Tuning an antibody Fv against a biotin carboxyl carrier protein

The starting design was an antibody Fv modelled against the biotin carboxyl carrier protein subunit of acetyl-CoA carboxylase from Lachnospiraceae. It sat mainly on the target's loops, with the heavy chain (HC) making most of the contact and the light chain (LC) adding the rest.

Target: MKNYTITVNGKSYDVSVEEKGASASAPAAAPAPKAPAAPAGNQGSRKILCEAQGKVFKIAAGPGTKVKPGDPIVVLEVMKMETPVVAPVAGTVATIECKEGDPCDTGDLLATMNDD

Starting design: VH: QVQLVQSGAEVKKPGASVKVSCKASGYDFTTYSLHWVRQAPGQGLEWMGTILTNSGYANYAQKFQGRVSMTRDTSTSTVYMELSSLRYEDTAVYYCARRLPVPLYDPDGPTNNGFAYWGQGTLVTVSS VL: QSVLTQPASVSGSPGQSITISCTGTSSDIGRLNSVSWYQQHPGKAPKLMIYEVSKRPSGVSSRFSGSKSGNTASLTISGLQAEDEADYYCFSSTANNVRVFGGGTKLTVL

Co-folded model of the target and the binder:
Amino acid sequence: MKNYTITVNGKSYDVSVEEKGASASAPAAAPAPKAPAAPAGNQGSRKILCEAQGKVFKIAAGPGTKVKPGDPIVVLEVMKMETPVVAPVAGTVATIECKEGDPCDTGDLLATMNDD
Amino acid sequence: QVQLVQSGAEVKKPGASVKVSCKASGYDFTTYSLHWVRQAPGQGLEWMGTILTNSGYANYAQKFQGRVSMTRDTSTSTVYMELSSLRYEDTAVYYCARRLPVPLYDPDGPTNNGFAYWGQGTLVTVSS
Amino acid sequence: QSVLTQPASVSGSPGQSITISCTGTSSDIGRLNSVSWYQQHPGKAPKLMIYEVSKRPSGVSSRFSGSKSGNTASLTISGLQAEDEADYYCFSSTANNVRVFGGGTKLTVL
Repeated sequence: MKNYTITVNGKSYDVSVEEKGASASAPAAAPAPKAPAAPAGNQGSRKILCEAQGKVFKIAAGPGTKVKPGDPIVVLEVMKMETPVVAPVAGTVATIECKEGDPCDTGDLLATMNDD
Repeated sequence: QVQLVQSGAEVKKPGASVKVSCKASGYDFTTYSLHWVRQAPGQGLEWMGTILTNSGYANYAQKFQGRVSMTRDTSTSTVYMELSSLRYEDTAVYYCARRLPVPLYDPDGPTNNGFAYWGQGTLVTVSS
Repeated sequence: QSVLTQPASVSGSPGQSITISCTGTSSDIGRLNSVSWYQQHPGKAPKLMIYEVSKRPSGVSSRFSGSKSGNTASLTISGLQAEDEADYYCFSSTANNVRVFGGGTKLTVL
């Protein structure tokens, strides 16, 4: 038995902890493992950011891919709609910083690229 | 003012489940994800997972896969973290947290912000 | 999964400067500018002190500064004061979107 005094938000609690045995397993449906992301190389100078909360649906252009303005690099699922995150200028994708199934928040880095 | 207010302390038996709430206010709830972080007595901080508040999609740390479920209710601006099959080592303070806003039009700026807003913490005690 | 390594404890006298290190890999710290630092006093929630390696949020004293060299991030506290006595954690998102805290450093002000 281990005894602790834990203070949370200015209130103190005396807690006793005792280990009692093995836990039971509980199955849950987890997303299938994703293919490994391409190995990271050197980051490019232009950041490609997540602009709204979404789930990474797919990587549309991997490292080394030449892109034109408007070409998708990463496709997000935003409220069940596919939402491409596109190259703003011509260039080449340098790194991918996310993988399929990842949540992304506003401002998260999804990829980098180098401009032409 | 951004605020995250969590539900009160809980005492649970091994094998039970606990559901902790985190009510957000002071911002547009569906604009930012919420994260859960726990801290066992005398231990460091441990990231548990995140939930996208717009869709309800959640992603969990590998350690908690199969035991944790995160949900949200947009009508009350509240997220929930439920941890099942509780063990004694799950005794911890559980925090919800939100990141700083990010200036989207700064191509030279860093992109990841830290957790600027934290709930007050919820002590979950697992004892028999 | 990567672990960010911090010293278990550091100490300093009032008025001195101290530095807390946080070492990871190139995929944790080296090529990313995602490092943040948290101060935690006993019984309180963590407080964000530094984000994006070196930026201070509003309301954080300029005595706190952050930097990075190679795979090591550093938090520096100048003009050490008694209220700086706390636990300090680094945090980073890895290249595979795995989020990790350092083990924590107890700062004692003597």

Numbering runs sequentially along each chain; residues marked HC or LC belong to the antibody, and all others to the target. All structures and binding outcomes described here were computed, and none was measured.

The first two HC loops converged on the target's Q53, which hydrogen-bonded with HC T30, HC T31, HC T53 and HC N54. Nearby, HC L52 and HC Y57 lay against P103, and HC S33 hydrogen-bonded to D105. Arginines met the target's acidic residues: HC R99 and LC R99 formed salt bridges with D108, and LC R31 with E97. The third HC loop reached K47, T106 and G107, while framework residues touched the target's N-terminal region. This design was the first baseline, the best design so far against which a variant was judged.

The first variant, HC Y32G/L52Q/L104V, was expected to be a weaker binder. In the baseline, HC L52 had rested on Q53, G54 and P103, HC L104 had touched T106, and HC Y32 had grazed Q53 and D105. The variant could not be placed reliably on the target, so its contacts were unknown. Each change removed nonpolar surface, but none could be singled out.

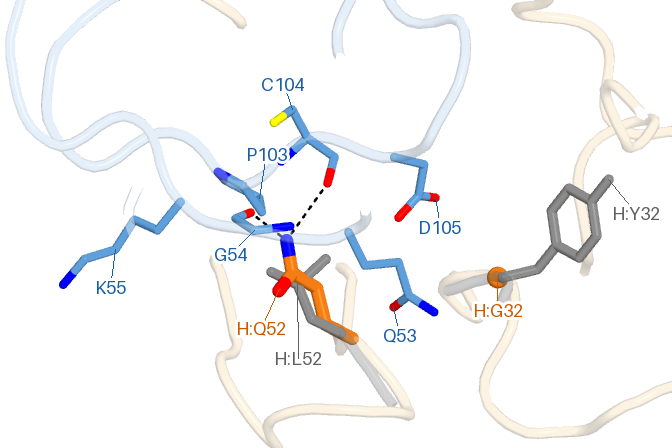
HC L52Q and HC Y32G near target Q53, G54, P103 and D105, with old side chains in gray, new ones in orange and target residues in blue. Each close-up shows one of several predicted models, with close polar atoms joined by dashes; the text goes by what most predictions agree on, which may be fewer bonds.

With HC T30N/L52I/N54S, the modelled interaction got much weaker. All three original residues had contacted Q53, and HC N54 had also leaned on M79. No dependable pose emerged. Serine may have been too short to reach the Q53 backbone as asparagine had, and isoleucine, which branches closer to the backbone than leucine, may have fitted poorly.

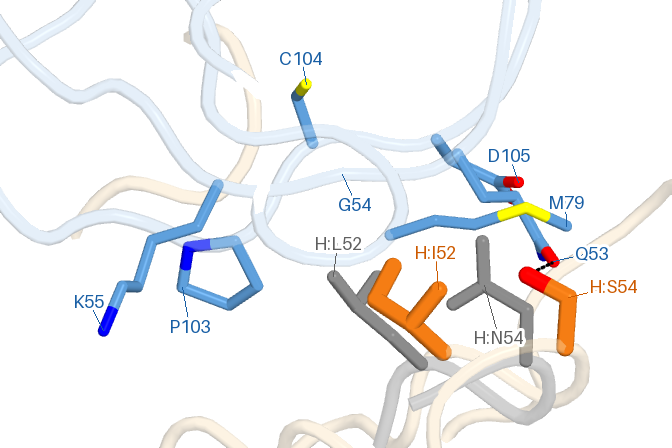
HC L52I and HC N54S beside target Q53, G54, M79 and P103.

HC L52A, made alone, gave a much weaker predicted interaction. The model no longer settled on a binding position. Alanine's methyl group cannot span the surface that leucine had covered across Q53, G54 and P103, which suggested that this packing was an anchor of the interface.

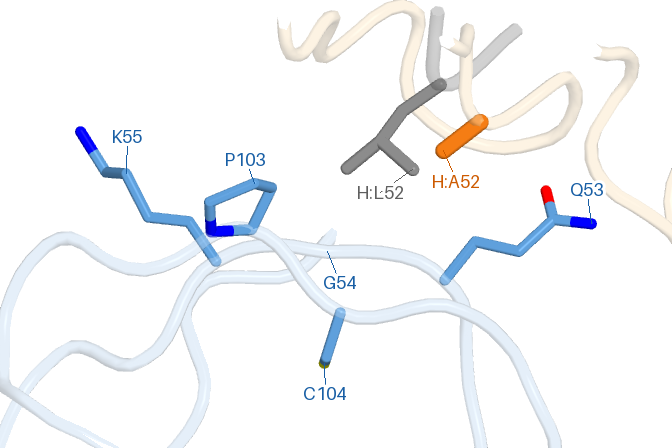
HC L52A with target Q53, G54 and P103.

HC S33Y/S55I/R99Q was expected to be a much weaker binder. HC S33 had hydrogen-bonded to D105, HC R99 had lain against D105 and paired with D108, and HC S55 had only brushed M79. The new arrangement was too uncertain to read. Crowding by the large tyrosine and loss of a positive charge beside the aspartates were both plausible causes.

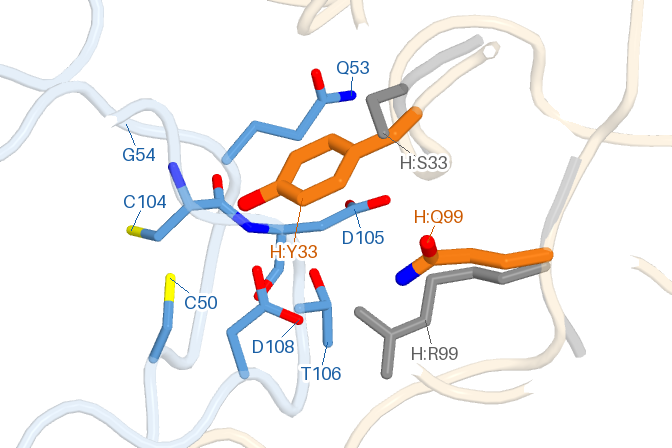
HC S33Y and HC R99Q, laid onto the baseline pose, near target Q53, D105 and D108.

After HC Y57F, the modelled interaction stayed about the same, and the baseline was kept. Phenylalanine still covered K55 and P103 but lost tyrosine's contact with G101, including the hydrogen bond to its backbone. The hydroxyl therefore seemed to contribute little, perhaps because water could satisfy the same backbone group.

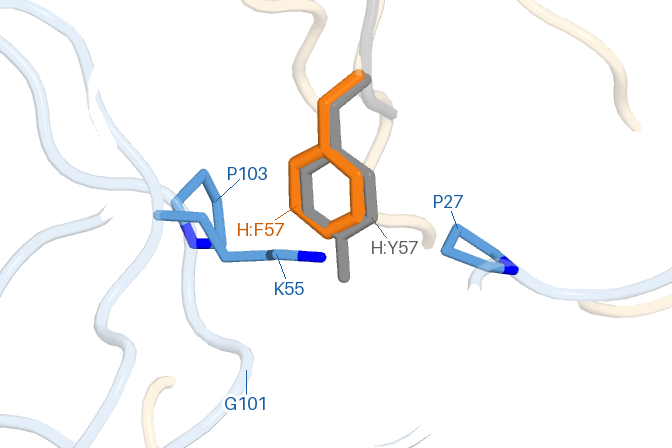
HC Y57F with target K55, G101 and P103, the old binder laid onto the new pose.

HC R99A weakened the modelled interaction. It removed the long side chain that had rested on D105 and formed a salt bridge with D108, and the variant's placement became uncertain. This single change showed that the arginine mattered in the model, although it could not separate the value of its charge from that of its packing.

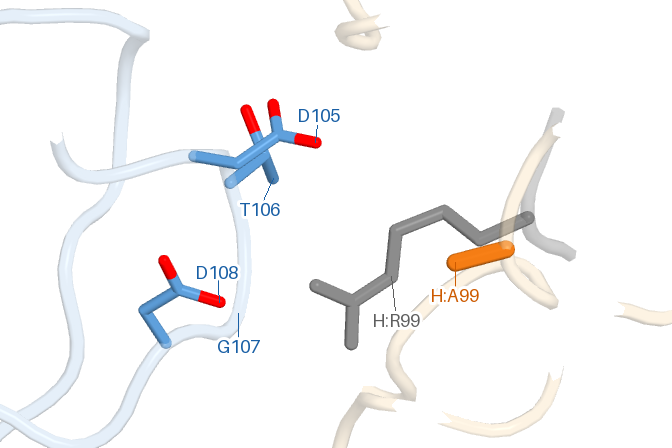
HC R99A near target D105, T106, G107 and D108.

For HC Y32Q/L52A/N54R, predicted binding was much weaker. The changes replaced the light touch of HC Y32, the packing of HC L52 and the hydrogen bond of HC N54, all around Q53, and no trustworthy pose remained. Since HC L52A had caused a large loss alone, the result said little about its two companions.

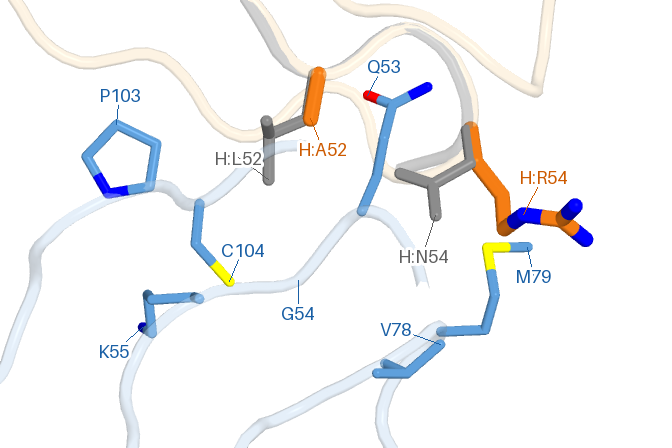
HC L52A and HC N54R, laid onto the baseline pose, beside target Q53, G54, M79 and P103.

LC N97L left the modelled interaction essentially unchanged and was not carried forward. Leucine lay against D102 just as asparagine had. The two are similar in size but differ in polarity, so this contact apparently did not depend on the amide.

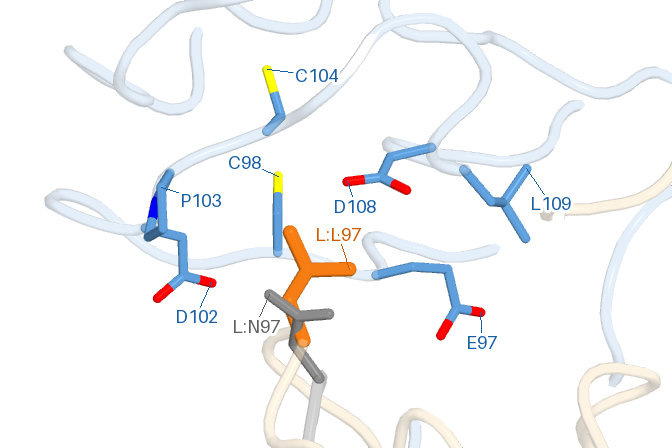
LC N97L near target D102, P103 and C104.

Combining HC T53Y/R99Q with LC N96Q made the modelled interaction much weaker. HC T53 had hydrogen-bonded to Q53 through both backbone and side chain, HC R99 had paired with D108, and the backbone of LC N96 had bonded to the target's K99. The variant had no reliable pose to inspect. Losing the arginine probably contributed, given the result of HC R99A, and a bulky ring beside Q53 may have added to the cost.

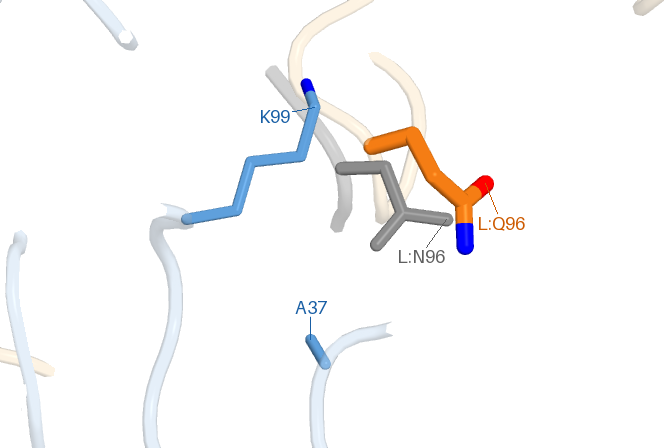
LC N96Q, laid onto the baseline pose, with target A37 and K99.

LC V98Y was expected to be a stronger binder, and it became the baseline. Valine had made no consistent contact with the target, whereas tyrosine reached P33 and K34 in a loop rich in proline and alanine. Aromatic rings pack well against proline rings and the hydrocarbon part of lysine, so the gain probably came from new contact at a previously idle position.

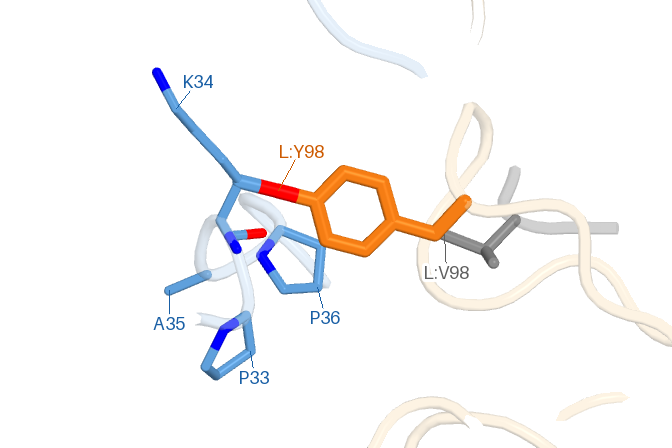
LC V98Y beside target P33, K34, A35 and P36.

On this baseline, HC G109Y made the modelled interaction weaker. Glycine now only skimmed K47, and tyrosine made similarly marginal contact with K47 and L49. These contacts did not explain the loss, but they showed that a larger side chain need not find a surface to settle on.

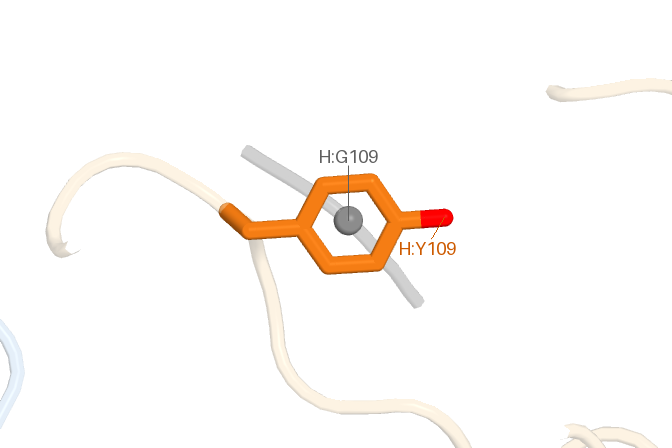
The old and new residues at HC G109Y.

With HC S33A, the modelled interaction got much stronger, and the change was carried forward. Serine's side-chain hydrogen bond to D105 disappeared, but alanine kept the packing and the backbone bond there and added a backbone bond to Q53. Elsewhere, HC T111 gained contact with L49, while HC T50 lost contact with P103. A hydroxyl must shed water to enter an interface, and its new bond does not always repay that cost. A plain methyl group may have let the loop seat better against Q53 and D105.

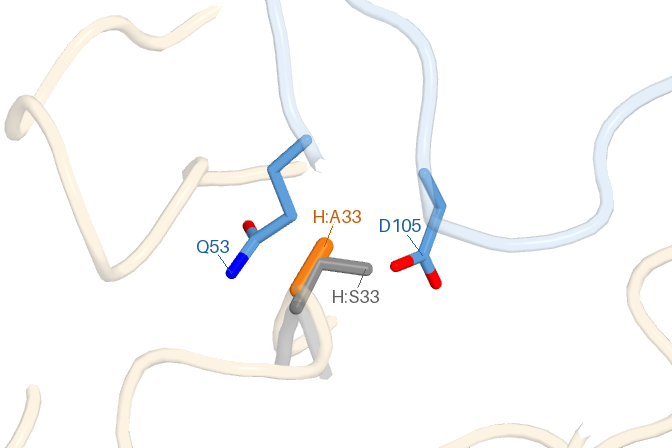
HC S33A with target Q53 and D105.

HC L104F/G109P together with LC N96P strengthened the modelled interaction, and all three changes entered the baseline. HC L104 had by then no steady contact, but phenylalanine lay against L49, E51 and T106. Where glycine had grazed K47, HC P109 made a backbone hydrogen bond to it and rested on L49. LC P96 traded asparagine's contacts with P36 and K99, and a backbone bond to D102, for packing across C98, D102, P103, C104 and D108.

Other contacts shifted too. HC H35 bonded to D105, HC N59 bonded to the G101 backbone and HC T50 returned to P103, while HC R99 lost its salt bridge with D108. Added nonpolar contact and loops stiffened by proline could both have helped, but no single change could be credited.

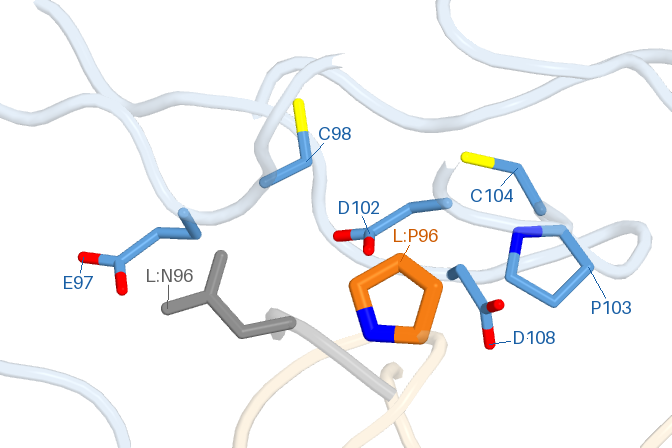
LC N96P with target C98, D102, P103, C104 and D108, the old binder laid onto the new pose.

HC L52Q, now made alone, was expected to be a weaker binder. Glutamine stayed against Q53 and G54 and formed hydrogen bonds to the backbones of G54 and C104, but it gave up P103. HC T50 also left P103, and the bonds from HC H35 to D105 and HC Y57 to G101 were lost. HC R99 gained contact with G107, while LC K55 came close to the like-charged K47. The new polar bonds apparently could not make up for leucine's nonpolar fit and the disturbance around it.

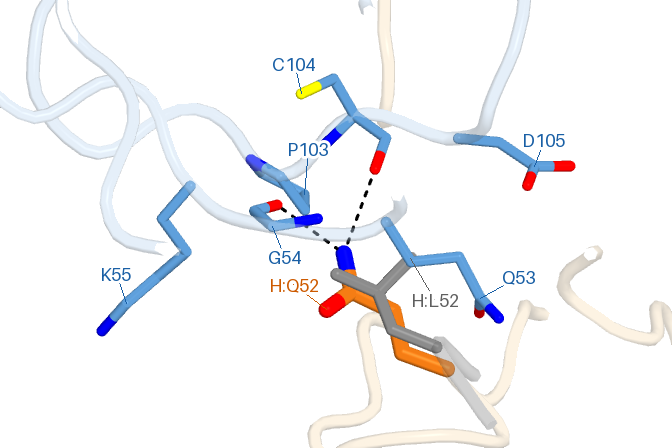
HC L52Q beside target Q53, G54, P103 and C104.

The modelled interaction got weaker with HC A33G/R99S plus LC L32F. HC G33 kept the backbone bonds to Q53 and D105 but no longer packed against D105. HC S99 hardly reached D105 and T106, where arginine had covered the former and bonded to the backbone of the latter. LC F32 kept contact with E97 and exchanged Q43 for L109. Among wider shifts, HC Y57 moved from G101 to E77 and HC T50 left P103. Thinner packing around D105 was a plausible cause, though the changes were not tested separately.

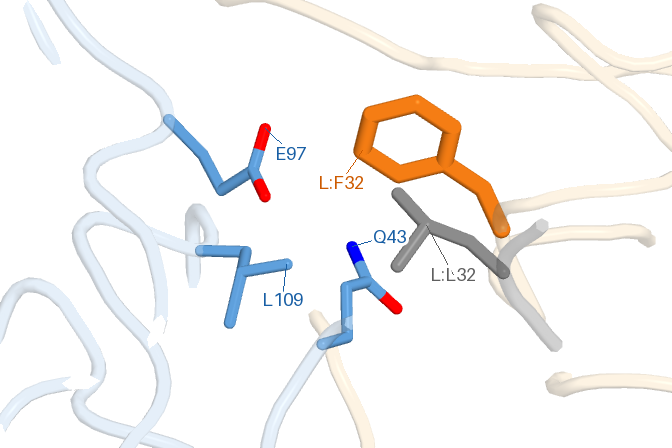
LC L32F near target Q43, E97 and L109.

The best design overall carried HC S33A/L104F/G109P and LC N96P/V98Y. It was expected to be a much stronger binder than the starting design, and its interface was predicted with confidence.

Final design: VH: QVQLVQSGAEVKKPGASVKVSCKASGYDFTTYALHWVRQAPGQGLEWMGTILTNSGYANYAQKFQGRVSMTRDTSTSTVYMELSSLRYEDTAVYYCARRLPVPFYDPDPPTNNGFAYWGQGTLVTVSS VL: QSVLTQPASVSGSPGQSITISCTGTSSDIGRLNSVSWYQQHPGKAPKLMIYEVSKRPSGVSSRFSGSKSGNTASLTISGLQAEDEADYYCFSSTAPNYRVFGGGTKLTVL

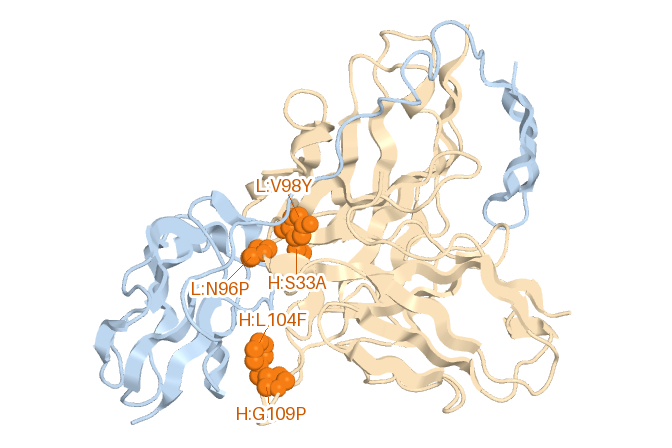
The whole final complex, with the target in pale blue, the binder in pale orange and side chains that differ from the start as orange spheres.

For this target, the predictions favored a binder that hydrogen-bonded to Q53 and D105 while covering the neighboring surface at G54 and P103. That meant leucine at HC 52, the small nonpolar alanine at HC 33, and arginine at HC 99, whose reach to D105 and T106 may have mattered even without its salt bridge. Either tyrosine or phenylalanine served at HC 57, and either asparagine or leucine at LC 97. The salt bridges from LC R31 to E97 and LC R99 to D108 remained in the final design but were never tested.

Around that core, the predictions favored tyrosine at LC 98 against the loop from P33 to P36 and, as a group, phenylalanine at HC 104 with prolines at HC 109 and LC 96. They argued against shortening HC L52 or making it polar, trimming HC R99, and placing tyrosine at HC 109. Tyrosine at HC 33 or HC 53, glycine at HC 33 and replacements for HC N54 also looked unfavorable, although these appeared only alongside other changes. Overall, the predictions rewarded well-fitted packing more than extra side-chain hydrogen bonds.